# Minibinder substitutions against a CheW-like protein

The target is a CheW-like domain-containing protein from Acinetobacter gerneri.

Target sequence: MNNLIFNQNDHHELQHLITASSGLVDAYMIECFENIPMLLPQNIILSAIDCETDAKLIYWHDQPLAVYPIHHPNRKKGVALVIEAENQSDRFVLLCDAMPKAVRIRISELVDDLEQELSPHIYQVVRFMEQLYQIPDLDTIQAIAQKSKIPA

Starting binder: MEEERERIKRLLEEVAELLRRRGREFGPNGRRLLELAENVDNYSIEEIFELLRQHKVFTYYLFKVLARRR

This is the structural model for those sequences.
Amino acid sequence: MNNLIFNQNDHHELQHLITASSGLVDAYMIECFENIPMLLPQNIILSAIDCETDAKLIYWHDQPLAVYPIHHPNRKKGVALVIEAENQSDRFVLLCDAMPKAVRIRISELVDDLEQELSPHIYQVVRFMEQLYQIPDLDTIQAIAQKSKIPA
Amino acid sequence: MEEERERIKRLLEEVAELLRRRGREFGPNGRRLLELAENVDNYSIEEIFELLRQHKVFTYYLFKVLARRR
């Protein structure tokens, strides 16, 4: 299976996002087992790799990446999403049921959903077009994935 | 143009504050972003966007800032 390039027109998207705070974001909706779906900007997903759901490490460009599973426990095959990090050594994988769905988000139409206590893995819950999304705390998720990585 | 630069400065400062509050040691990309935010007047608008484009992780932190503002 081919690795997919998710970002088109990165230069224009970033300029638009920065200069028009009510502007549009090209995002991905990522389904999570027994949780509301994640919402993330498309350009921080570096690759999508077909894989087996029992993978504990996934190699990408010779770098072993820790895995954070969000797929249904009964699925045998899934998609590894390579997630950008501040340091390249902190890149990791969200292991998902399927390819994420592209969603164009208008920032001015996001509504914060403050009625729920958030786990440390969730930065914020928002509503957009009558759907709930979580914005994950990727720093926390990355740390959890690293601790689950098998030593040696 | 001047309003655009001022908006960029404010957004970069909010991103920098978010990075500082993580309580983690900064990597090269985080340090570059903090330097940019503290010295934004030293860069042209084009230079700012080029630097930000080179550091994709910035988009995630910007998205968090913008989502909080609704």

Nothing here is measured: all structures and outcomes are computed predictions.

## Binder helix 4 and the loops

Variant 1 is K56P+A67V. Binder K56 only grazes target N43, I44, L46 and E84, while the A67 backbone hydrogen-bonds to target Q124. The predicted affinity roughly equals that of the starting design, which remains the current lead. P56 rests against target N43 and V67 against target L110 and I135, but the Q124 bond goes and binder L66 leaves target I107. Gains and losses may cancel.

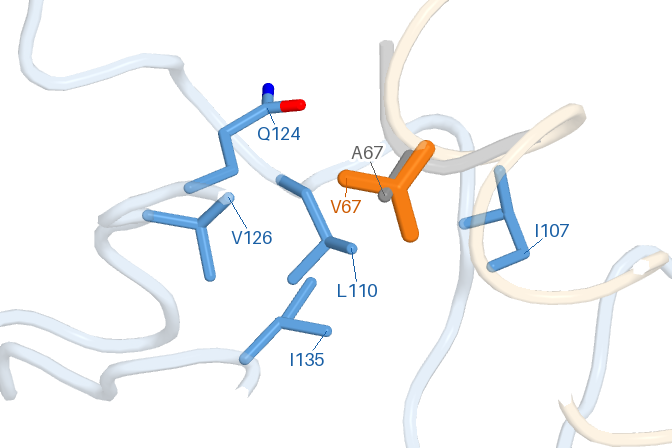
A67V near target L110, Q124 and I135, with the old side chain gray, the new one orange and target residues blue. In every panel, a dashed line is a polar contact in that particular model; some don't hold up in repeat predictions, and the text doesn't count them.

Variant 2 is R24K+K56P. Binder R24 forms a salt bridge with target D139 and hydrogen-bonds to its backbone; K56 is only loosely engaged. According to the model, the pair likely diminishes binding, and it is dropped. K24 keeps the salt bridge but loses the backbone bond, while P56 meets target N43, I44 and E84. Since variant 1 tolerates P56, the likelier cost is the loss of arginine's broader hydrogen-bonding group.

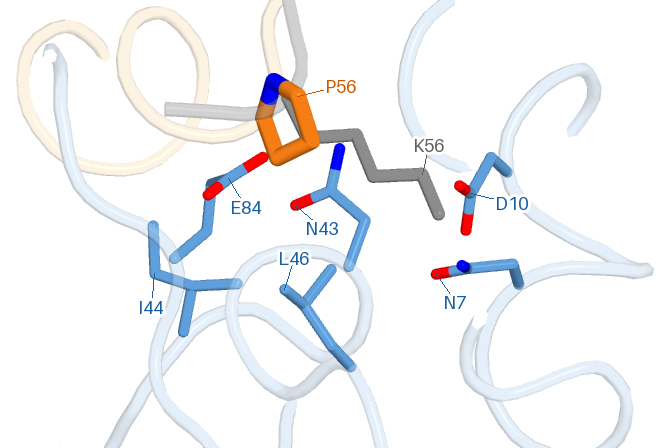
K56P with target N43, I44, L46 and E84.

## Around the target's N-terminal helix

Variant 3 is G27R+R53Y+L66M. The binder's G27 backbone bonds to target E86, R53 brushes target H11 and L14, and L66 lies against target L17 and I107. The model expects binding to fall, so the current lead stays. R27 pairs with target E86 and D90, Y53 covers L14, and M66 keeps leucine's partners. However, binder R22, N29 and G30 lose their E86 contacts, suggesting that the new arginine displaces an existing network.

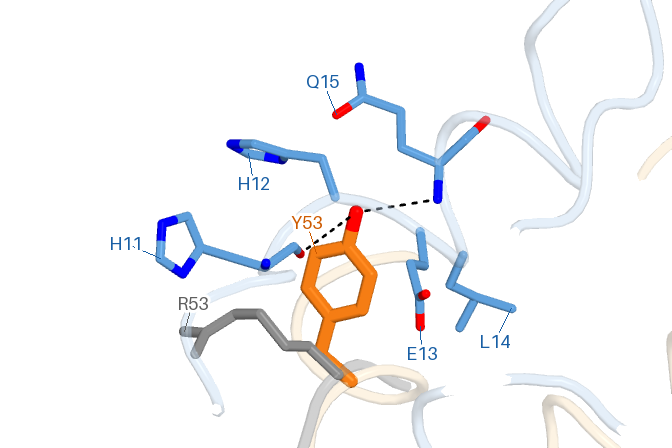
R53Y with target H11, L14 and Q15.

Variant 4 is F49I+R53A+R70Q. Binder F49 sits on target Q15 and I18; R53 skims target H11 and L14, and R70 skims the region around target I107 and L110. With these substitutions, recognition of the target is predicted to improve, and all three enter the current lead. I49 adds target H11, while A53 and Q70 remain peripheral. Binder L52 now reaches I18, and binder H55 engages target E84 and A85. Smaller side chains may let helix 3 settle closer, though no substitution can be credited alone.

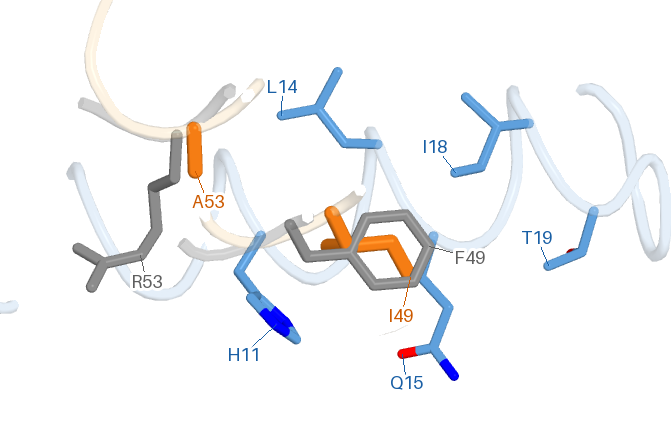
F49I+R53A with target H11, L14, Q15 and I18.

Variant 5 is R7W+L52M+L62I. Binder R7 hydrogen-bonds to the backbone of target I18 and T19, L52 contacts target L14 and I18, and L62 also meets I18. The modelled affinity about matches that of the current lead, which is retained. W7 lies on target I18 and A20, M52 largely withdraws, and I62 adds target L17. New nonpolar contact plausibly offsets what is lost.

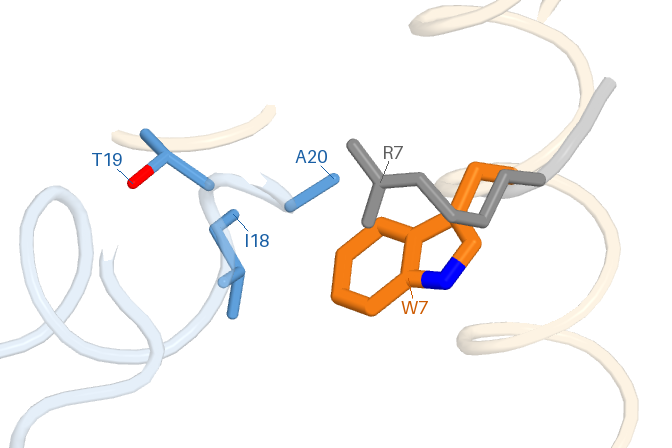
R7W with target I18, T19 and A20.

## The target's E84–E86 loop

Variant 6 is I8L+L11M+H55F. Binder I8 and L11 both touch target I18; H55 lies along target E84 and E86 and bonds to the backbone of A85 and E86. Going by the model, the set likely has little effect on binding, and it is not kept. L8 and M11 still reach I18. F55 retains only packing against E86, so histidine's hydrogen bonds appear replaceable.

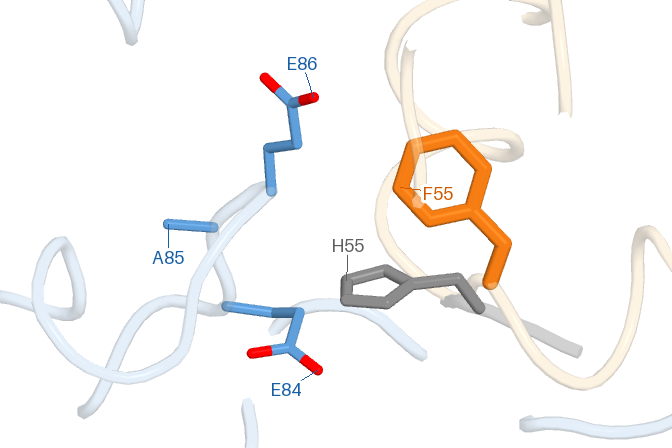
H55F with target E84, A85 and E86.

Variant 7 is R7A+K56P+V57P. Binder R7 holds the backbone of target I18 and T19, K56 touches target N43, and V57 rests on target A85 and E86. Binding is expected to fall, and the variant is set aside. A7 disengages, P56 meets target L4, and P57 moves toward target E84. Binder R22 and H55 lose contacts with that loop. Adjacent prolines may distort the start of helix 4.

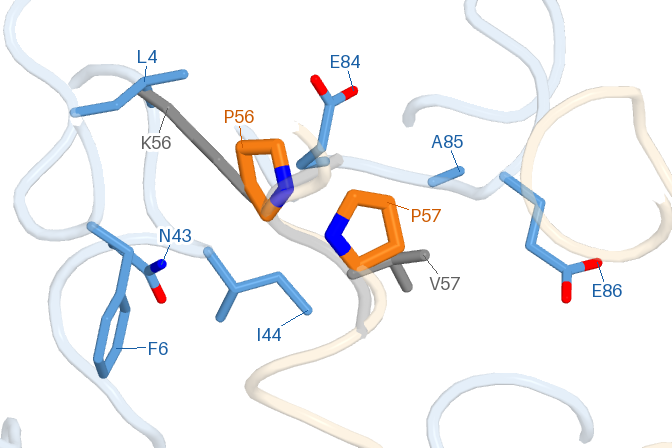
K56P+V57P with target L4, N43, E84, A85 and E86.

## The central hydrophobic patch and its surroundings

Variant 8 is R7V+I49T+Y60G. Binder R7 and I49 contact the target helix around I18. Binder Y60 nestles among target L40, I44 and L138 and hydrogen-bonds to the backbone of P136 and L138. Should these changes be made, predicted recognition deteriorates sharply, so none is kept. The binder cannot be placed reliably, leaving no contacts to read. Y60G is the main suspect, because glycine removes a well-packed ring and tends to destabilize helices.

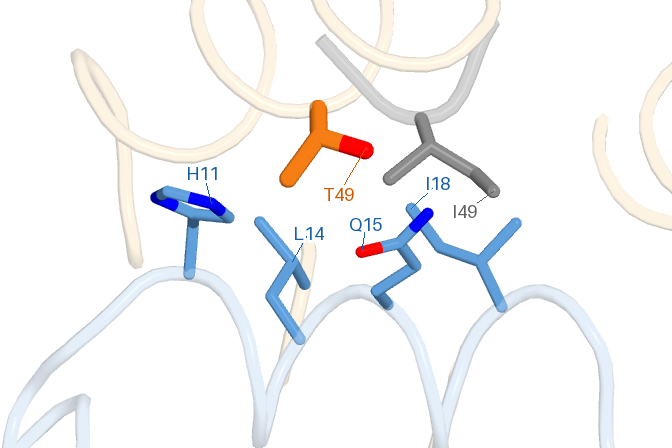
I49T with target H11, L14, Q15 and I18.

Variant 9 is R7K+E46P. Binder R7 bonds to the backbone of target I18 and T19, and E46 to target H11. The computed affinity is level with that of the current lead, which stands. Neither K7 nor P46 holds a lasting target contact, implying that these polar interactions contribute little.

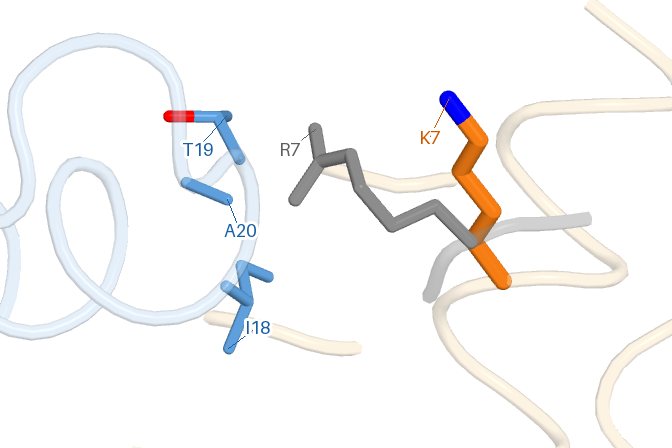
R7K with target I18, T19 and A20.

Variant 10 is R22Y+H55Q+Y60P. Binder R22 forms salt bridges with target E86 and D139, H55 holds the E84–E86 loop, and Y60 occupies the site by target L40, I44 and L138. The model indicates that the set likely diminishes binding greatly, and it is discarded. No dependable complex emerges. Proline removes the tyrosine's interactions and can disrupt helix 4, which fits variant 8, although the loss of R22's charge may also matter.

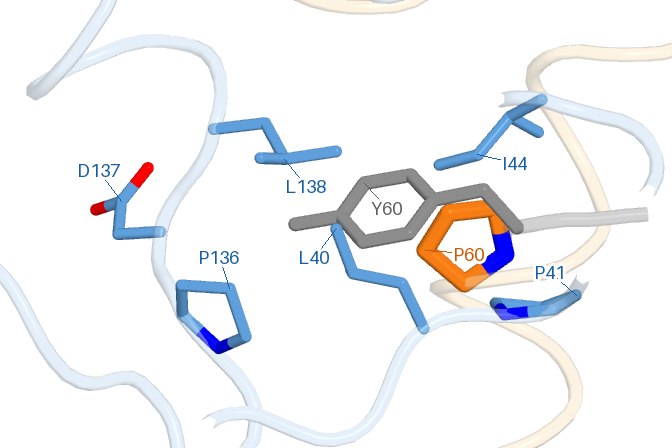
Y60P with target L40, I44, P136 and L138.

Variant 11 is G30K+L52W+K56N. The binder's G30 backbone bonds to target E86, L52 meets target L14 and I18, and K56 meets target N43. The model expects binding to fall steeply, leaving the current lead in place. Yet K30 adds a salt bridge to E86, W52 keeps leucine's partners, and N56 bonds to the N43 backbone. Binder H55 loses interactions with target E84–E86, but variant 6 tolerates a similar loss. The contacts do not explain so large a drop.

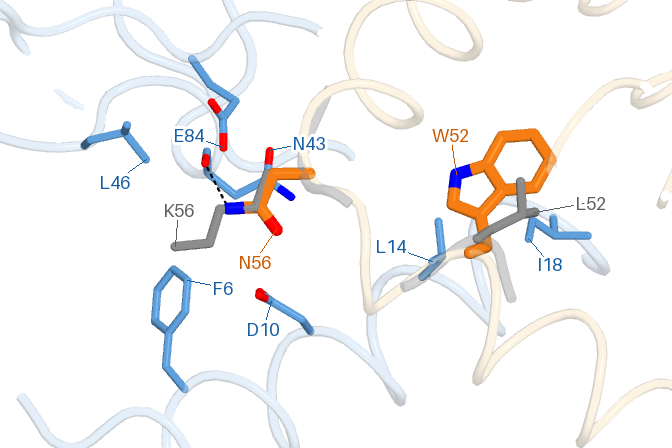
L52W+K56N with target L14, I18, N43 and L46.

Variant 12 is E4L+F63L+L66A. Binder E4 touches target T19, F63 fills a pocket of target V25, L39, P41, I107 and I135, and L66 spans target L17 and I107. With these changes, recognition is predicted to deteriorate, and they are dropped. The binder shifts, and its L4 meets target I18. L63 no longer reaches V25 or I107, and A66 loses L17. The smaller side chains probably underfill this nonpolar surface.

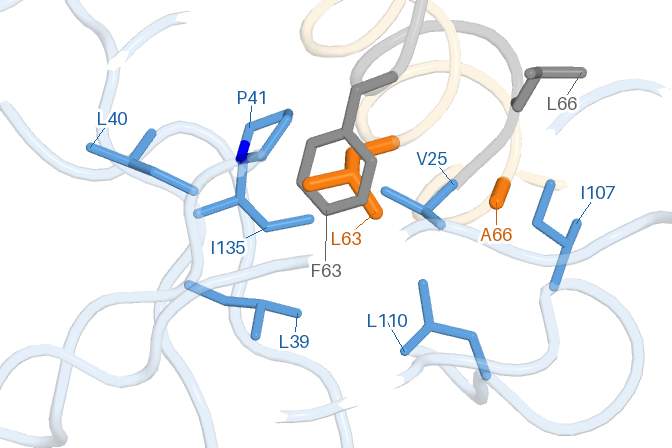
F63L+L66A with target V25, L39, P41, I107 and I135.

Variant 13 is I8L+L11I, at binder positions that both lean on target I18. The predicted affinity is about equal to that of the current lead, so nothing carries forward. L8 keeps the contact and I11 gives it up, while binder R24 gains a bond to the backbone of target D139. The contact from position 11 seems dispensable.

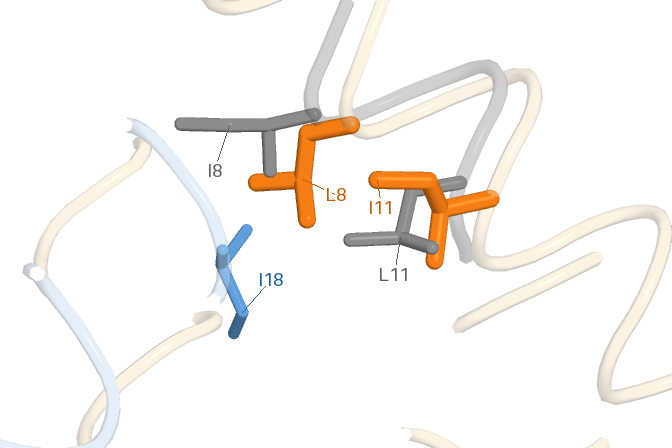
I8L+L11I with target I18.

## Binder helix 4 and the target's strands

Variant 14 is R24Y+K56Y+R68Q. Binder R24 pairs with target D139, K56 touches target N43, and the R68 backbone bonds to target Q124. From the model's output, the set likely weakens binding severely, and it is not adopted. The binder's placement is too uncertain to interpret. Removing three positive charges could hurt against a site with acidic edges, but the added aromatic bulk is another possible cause.

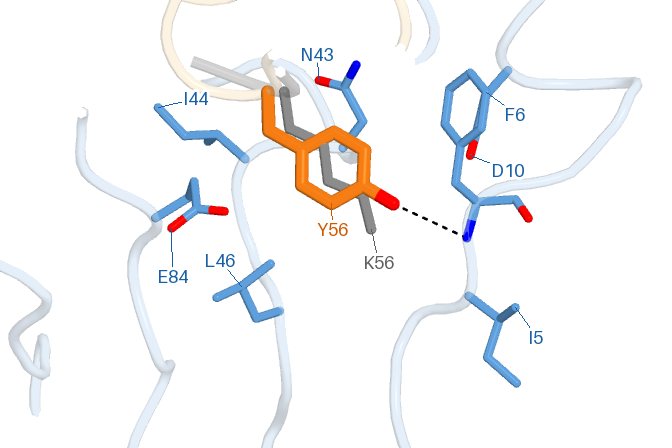
K56Y with target D10, N43, L46 and E84.

Variant 15 is L52G+V57I+F63Y. Binder L52 contacts target L14 and I18, V57 contacts target A85 and E86, and F63 sits in the pocket around target P41. The model expects binding to hold, and the current lead is unchanged. G52 hardly reaches the target, I57 adds target E84, and binder H55 loses its loop bonds. Y63 keeps target P41, I107 and I135 and hydrogen-bonds to the backbone of target L39. The pocket apparently accepts either aromatic ring.

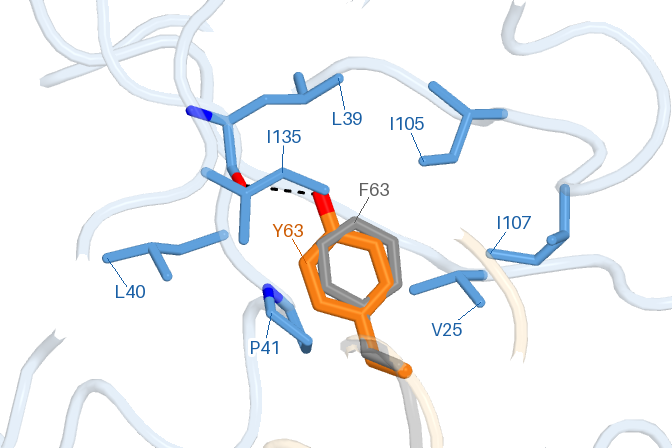
F63Y with target L39, P41, I107 and I135.

Variant 16 is E4F+L52I+L66H. Binder E4 lies on target T19, L52 on target L14 and I18, and L66 on target L17 and I107. If these are made, modelled recognition deteriorates greatly, so they are left behind. F4 only grazes L14, I52 trades I18 for L17, and H66 retains just I107. The binder moves, breaking its R24 bridge to target D139 and its G27 bond to target E86. A polar histidine may suit this nonpolar spot poorly, though its effect is not isolated.

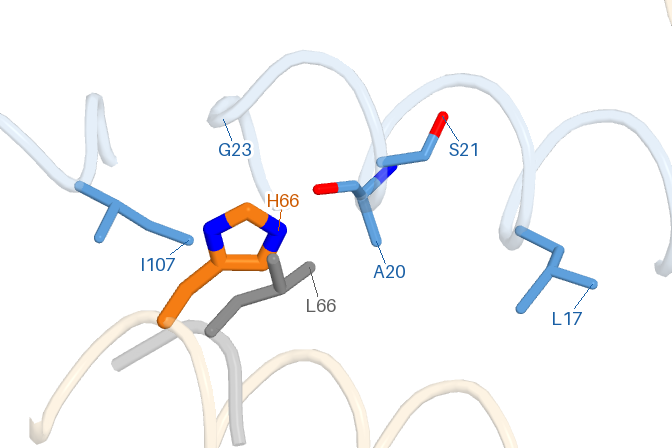
L66H with target L17, A20 and I107.

Variant 17 is F26Q+E50L+R68Y. Binder F26 and E50 make only glancing contact with target E86 and H11, respectively, and the R68 backbone bonds to target Q124. The predicted affinity trails far behind that of the current lead, which stays. Q26 and L50 remain marginal, and Y68 keeps the bond while leaning on Q124. The binder shifts, and its R22 loses contacts with target E86 and D139. Local contacts explain little; F26 may support the binder's own fold.

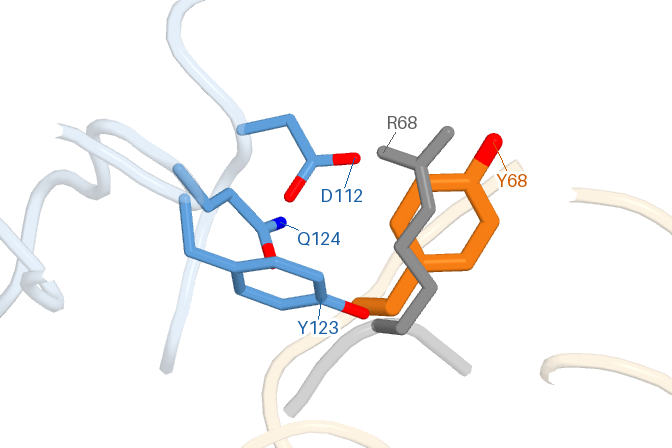
R68Y with target D112, Y123 and Q124.

Variant 18 is N29T+K64L. Binder N29 scarcely reaches target E86, while K64 lies against target Y123 and bonds to it through the binder backbone. By the model's account, the pair likely enhances binding, and both join the current lead. T29 hydrogen-bonds to E86 through backbone and side chain, and L64 preserves the Y123 contacts. Binder P28 now meets E86 as G27 releases it, and binder R22 switches from E86 to target D137. A better grip on E86, a more hydrophobic neighbor for Y123, or both may be responsible.

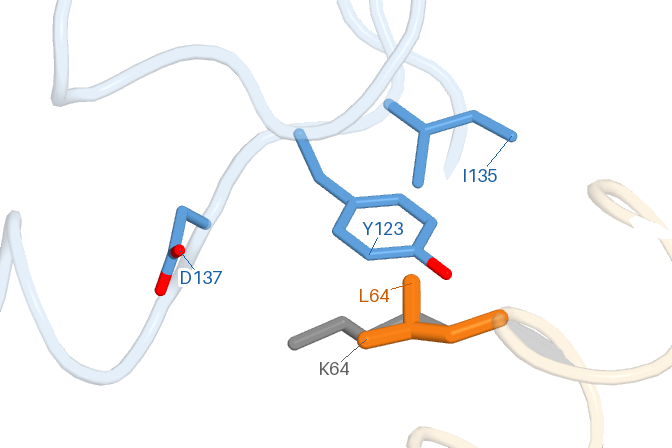
K64L with target Y123, I135 and D137.

## The whole interface

The best design is variant 18, carrying N29T+F49I+R53A+K64L+R70Q, and it is predicted to bind far better than the start.

Final binder: MEEERERIKRLLEEVAELLRRRGREFGPTGRRLLELAENVDNYSIEEIIELLAQHKVFTYYLFLVLARRQ

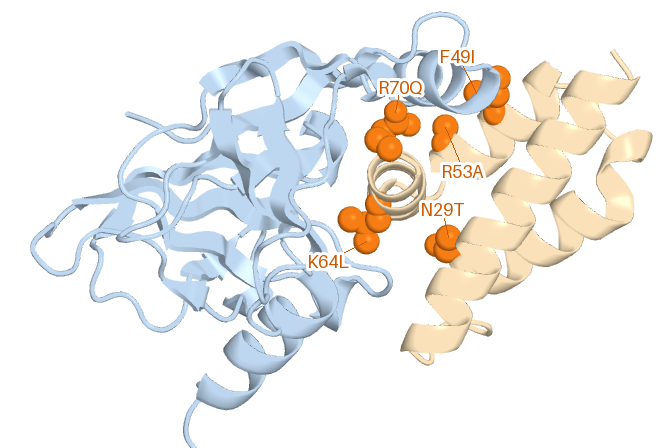
The final complex, with the target pale blue, the binder pale orange and side chains that differ from the start as orange spheres.

The predictions favor a hydrophobic core on binder helix 4, though every inference rests on combined substitutions. Position 60 suits tyrosine, which packs among target L40, I44 and L138 while bonding to the backbone. Position 63 suits phenylalanine or tyrosine, and position 66 a leucine reaching target L17. Leucine at 64 and smaller residues at 49 and 53 accompany the predicted gains.

Around that core, the favored design has arginines at binder positions 22 and 24 facing the target's D137–D139 stretch, and threonine at 29 bonding to target E86. Binder positions 7, 8, 11 and 46 appear permissive. The predictions argue against replacing Y60, shrinking 63 and 66 together, placing prolines at both 56 and 57, or stripping arginine from 24 or 68. Variants with long basic residues in place of G27 or G30 also fare worse despite new salt bridges, so an added contact has to be weighed against what it may displace.